# Tuning a helical minibinder against human C11orf68

The target is the human UPF0696 protein C11orf68, or possibly one domain of it. The site is a largely helical surface where nonpolar patches lie among charged side chains.

Target sequence: EDGFTAEHLAAEAMAADMDPWLVFDARTTPATELDAWLAKYPPSQVTRYGDPGSPNSEPVGWIAVYGQGYSPNSGDVQGLQAAWEALQTSGRPITPGTLRQLAITHHVLSGKWLMHLAPGFKLDHAWAGIARAVVEGQLQVAKVSPRAKEGGRQVICVYTDDFTDRLGVLEADSAIRAAGIKCLLTYKPDVYTYLGIYRANRWHLCPTLYESRFQLGGSARGSRVLDRANNVELT

Starting binder, 105 residues: TEDEVRKLFEKLIKLFERAMKRVEELLKKAEEAAKNGDTETAEKYLEEAKYLALKARLIILILKELAEETGNEEFKRMAEEAKRIIEEAEKRLKEVEEKVKEARS

At the start, binder helix 1 runs along target F4, A11, A15 and M18, while helix 2 covers target M14, V77 and Y194. All structures and outcomes here are computed predictions, untested by experiment. Each candidate is compared with the parent sequence, the best design up to that point.

## 1. L61F

Q: How does L61F, in binder helix 2, fare?

A: It ties with the parent sequence by the score and is not kept. Leucine rests against target Q81 and L195. Phenylalanine keeps Q81 but trades L195 for W84 and E85, apparently an even exchange.

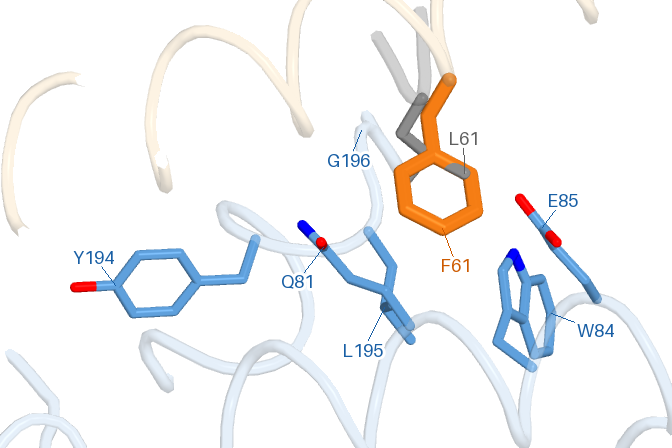
L61F, with the old side chain gray, the new one orange, and target residues including Q81, W84, E85 and L195 blue. Only one of the repeated predictions is pictured each time, with dashes for its possible hydrogen bonds; the description keeps to bonds found in a majority of the models.

## 2. L61W

Q: What about the larger ring of L61W?

A: The score is again level, so leucine stays. Tryptophan gives up target Q81 and L195 and only grazes Q88, R202 and W203, suggesting that its bulk finds no snug seat.

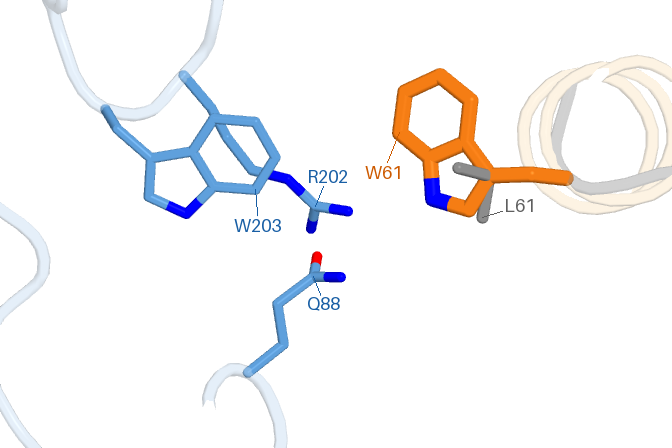
L61W near target Q88, R202 and W203, with the old binder laid onto the new pose.

## 3. L61Y and E65L

Q: What happens when L61Y is paired with E65L?

A: This candidate is slightly superior by the score and becomes the parent sequence. Binder position 61 shifts from target Q81 and L195 to G196. One turn along helix 2, position 65 exchanges a salt bridge with target R202 for contact with target E7. Neither change can be credited alone.

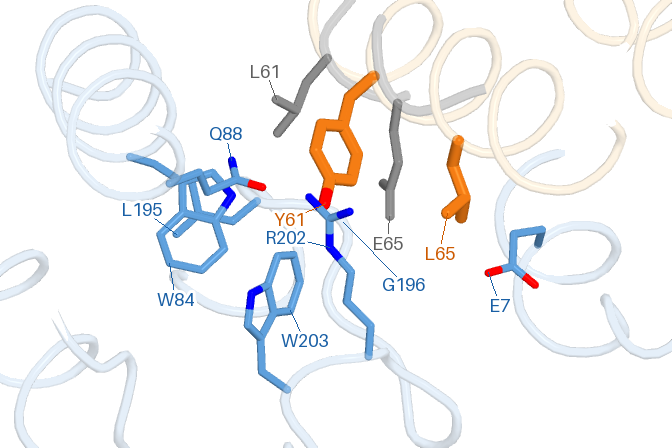
L61Y and E65L with target E7, L195, G196 and R202.

## 4. L65E and E90M

Q: How does restoring glutamate through L65E, together with E90M in helix 3, compare?

A: The pair is about equal by the score and is dropped. Binder E65 recovers its salt bridge with target R202, while M90 replaces a hydrogen bond to target Q78 with packing. The effects may cancel, or both may be small.

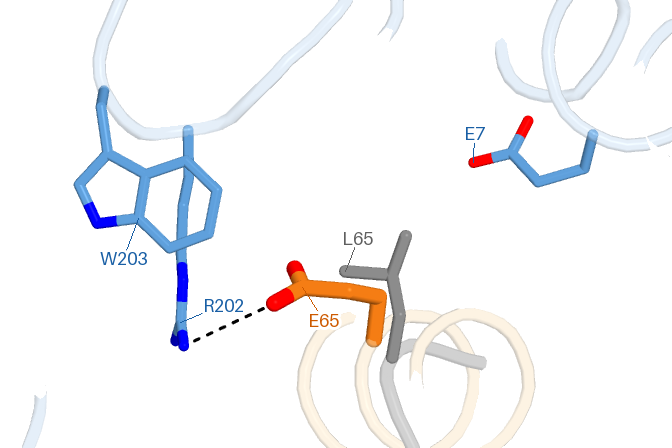
L65E beside target E7, R202 and W203.

## 5. L15M

Q: What does L15M do in helix 1?

A: It is inferior by the score, so L15 remains. Both side chains touch target A15 and M18, but methionine reaches M14 and lets go of A11. Branched leucine may fit better over the two small alanines than a long, flexible chain does.

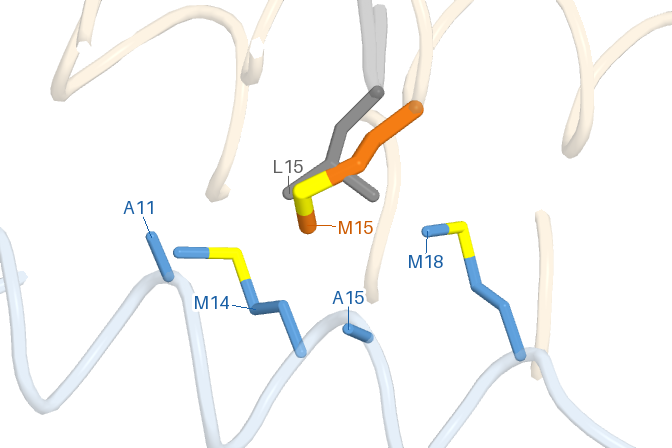
L15M against target A11, M14, A15 and M18.

## 6. Y51W and L65E

Q: What if L65E comes with Y51W, also in helix 2?

A: Slightly superior by the score, both changes carry forward. Tryptophan lies against target D17, which tyrosine only skims, and E65 again pairs with the positive charge of target R202. Binder Y61 also gains a hydrogen bond to target E85. Any of these could contribute.

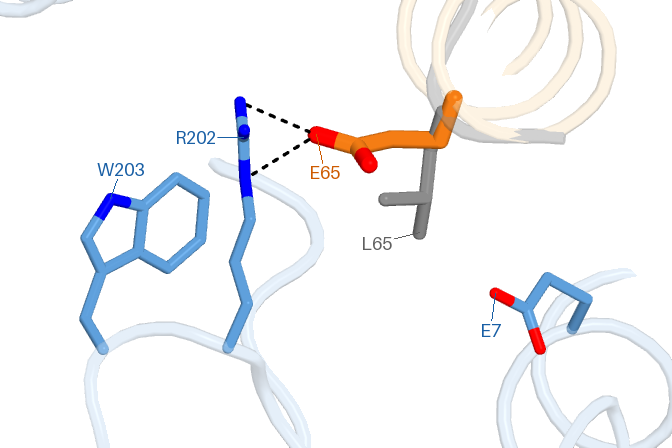
L65E with target E7, R202 and W203.

## 7. W51Y and I62F

Q: Where does reverting with W51Y while adding I62F leave the design?

A: The result is inferior by the score and is discarded. Y51 keeps contact with target D17 and adds a hydrogen bond. F62 keeps target E7 but leaves M14 for A6, A10, G196 and Y198. The ring may be too bulky here despite its wider reach, though losing tryptophan could also be responsible.

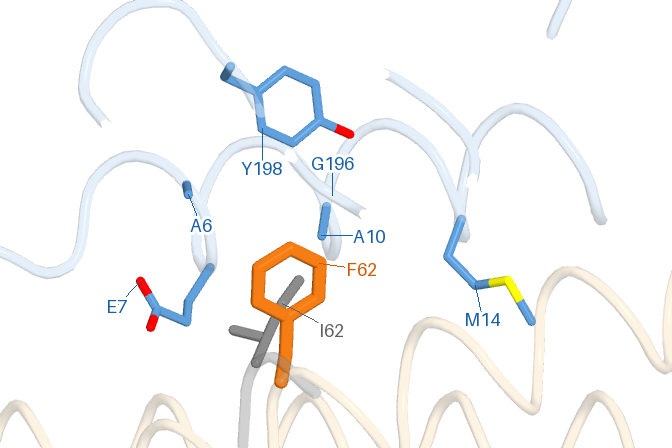
I62F among target A6, E7, A10, M14, G196 and Y198.

## 8. K7E, L54I, L58I and E90K

Q: What comes of combining K7E, L54I, L58I and E90K?

A: The candidate is far superior by the score, and all four changes enter the parent sequence. I54 keeps target V77, adds Q78, and hydrogen-bonds through its own backbone to Q81. I58 holds target M14 and Y194 but loses L195, while binder W51 moves from target D17 to S74 and V77. Binder E7 and K90 make no lasting contact. The isoleucines, branched close to the backbone, may reseat helix 2, but no change is tested separately.

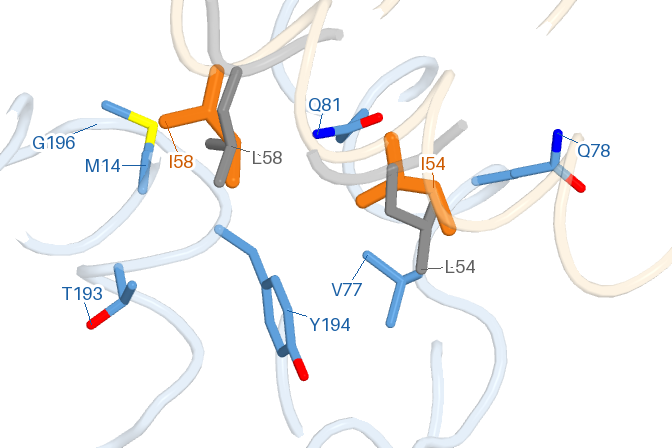
L54I and L58I with target M14, V77, Q78, Q81 and Y194.

## 9. E69Q

Q: How does removing a helix 2 charge with E69Q turn out?

A: The score hardly moves, and E69 stays. Glutamate only brushes target F4, whereas glutamine donates a hydrogen bond to the backbone of target A200. Competition from water may make such a bond worth little.

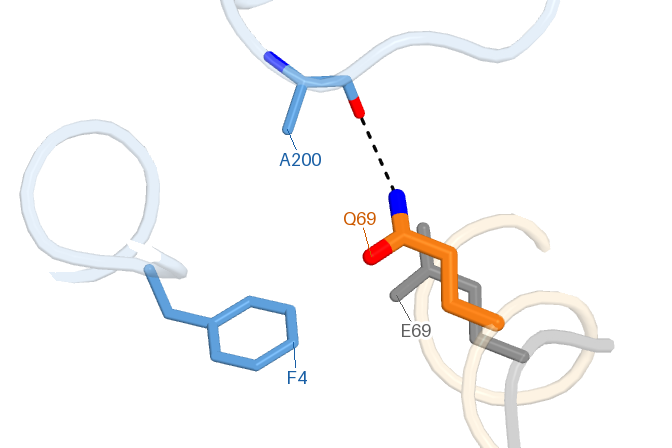
E69Q near target F4 and A200.

## 10. A56V

Q: What is the effect of A56V in helix 2?

A: It matches the parent sequence by the score and is not adopted. Neither alanine nor valine touches the target consistently, which probably explains the tie.

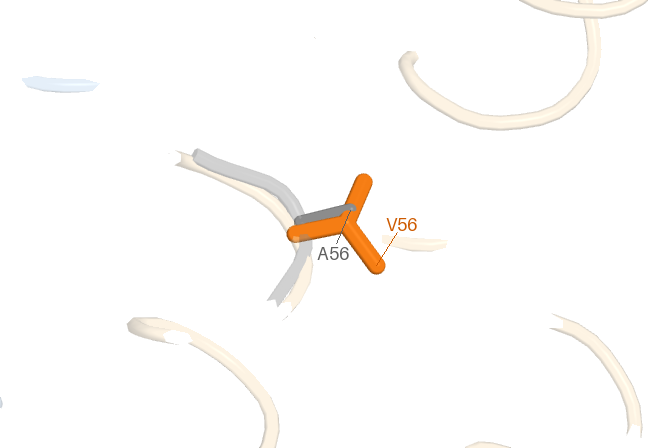
A56V, with no target residue close enough to draw.

## 11. A19M, E69A and K90L

Q: How do A19M, E69A and K90L, one in each helix, perform together?

A: They come out even by the score, and none is kept. Binder M19 reaches target M14 and M18, where alanine scarcely meets M18. A69 has no stable partner, and L90 merely skims target Q78. Salt bridges to target E12 and D19 disappear, perhaps offsetting the added packing.

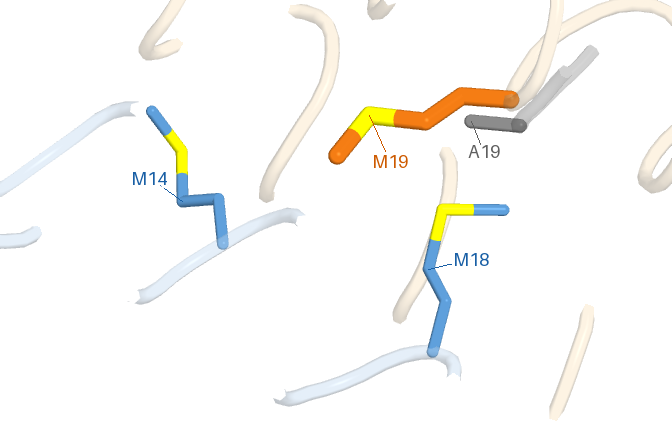
A19M beside target M14 and M18.

## 12. V5Y and I59W

Q: What follows from the aromatic changes V5Y and I59W?

A: Neither superior nor inferior by the score, they leave the parent sequence in place. Y5 meets target F4 as valine does, and W59 adds target M18 to M14. Binder L15 loses its own contact with M18, so packing may simply be redistributed.

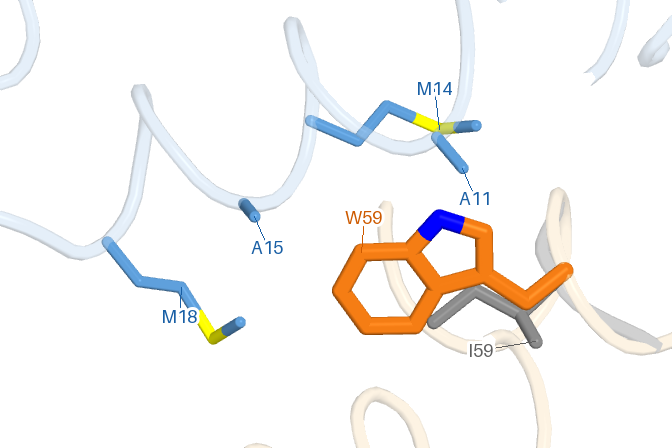
I59W with target A11, M14, A15 and M18.

## 13. L66M and E69Q

Q: How does E69Q fare alongside L66M?

A: This is another tie by the score, and both are set aside. Like leucine, M66 leans on target F4. Q69 joins it there and bonds to the backbone of target A200. Meanwhile helix 1 gains contact with target E1 but loses its salt bridge to E12, a possible trade-off.

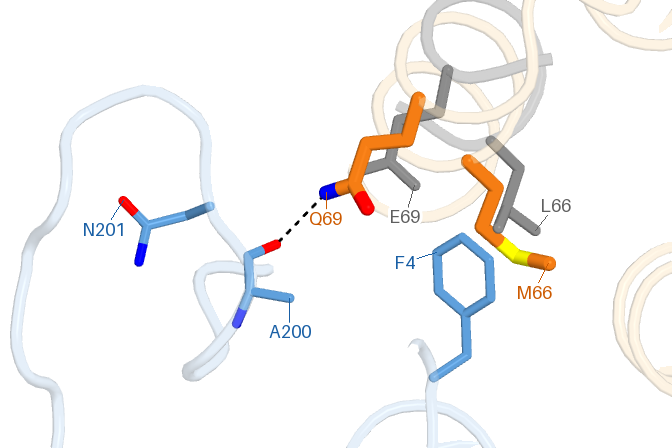
L66M and E69Q near target F4, A200 and N201.

## 14. E4A and A82L

Q: What results from E4A in helix 1 with A82L in helix 3?

A: By the score the pair is slightly superior, giving a new parent sequence. Binder E4 holds a negative charge near the equally negative target D2, whereas alanine sits against D2 uncharged. Relief of repulsion is a plausible cause. Position 82 has no steady target contact before or after, but could act through the binder's fold.

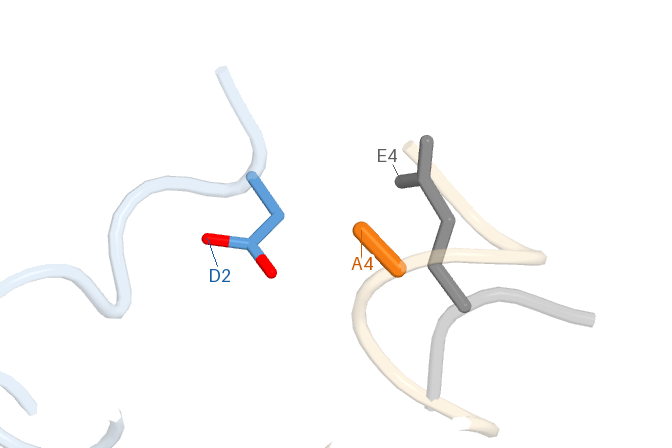
E4A next to target D2.

## 15. T1S and A56V

Q: What about T1S, at the binder's N-terminus, with A56V?

A: The score is essentially unchanged, so neither is retained. Threonine rests on target D2, while serine hydrogen-bonds to it through both side chain and backbone. V56 again lacks a target partner. Bonds between chain ends may be too mobile to add much.

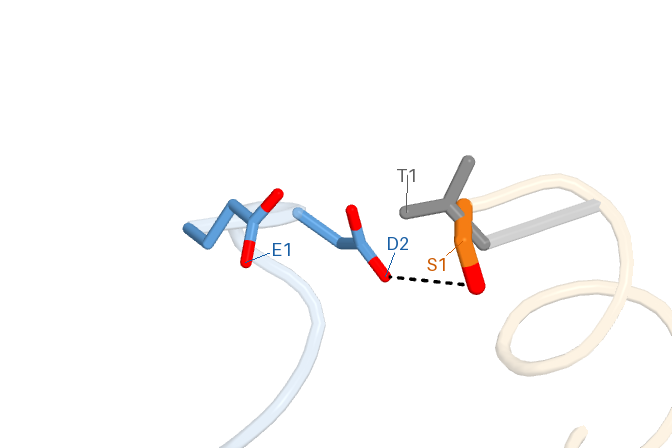
T1S with target E1 and D2.

## The resulting design

Candidate 14 is the best overall and is far superior to the start by the score, with a confidently predicted interface. It carries E4A, K7E, Y51W, L54I, L58I, L61Y, A82L and E90K.

Final sequence: TEDAVRELFEKLIKLFERAMKRVEELLKKAEEAAKNGDTETAEKYLEEAKWLAIKARIIIYILKELAEETGNEEFKRMAEELKRIIEEAKKRLKEVEEKVKEARS

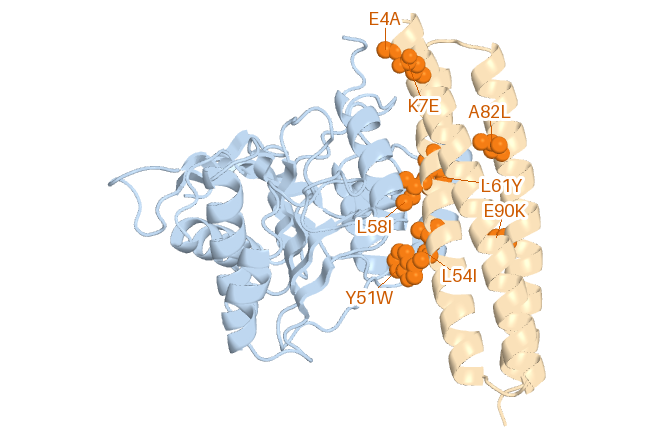
The final complex, with the target pale blue, the binder pale orange, and side chains that differ from the start as orange spheres.

## What this target wants

The predictions favor a core of branched nonpolar side chains: binder L15 over target A11, A15 and M18, I59 on target M14, and I54, I58 and I62 by target V77, Y194 and Y198 respectively. Aromatics flank this core, with W51 against target S74 and V77, and Y61 against target W84 while hydrogen-bonding to E85. Every retained change arrives in a group, so its individual value is uncertain.

Around the edge, the favored design pairs opposite charges: binder K11, R18, K55 and R57 with target E12, D19, D17 and E85, and binder E65 with target R202. A small neutral residue at binder position 4 appears to suit target D2.

The predictions argue against methionine at binder position 15 and, less certainly, phenylalanine at 62 or an acid at 4. They show no clear reward for phenylalanine or tryptophan over leucine at 61, or for extra hydrogen bonds from positions 1 and 69.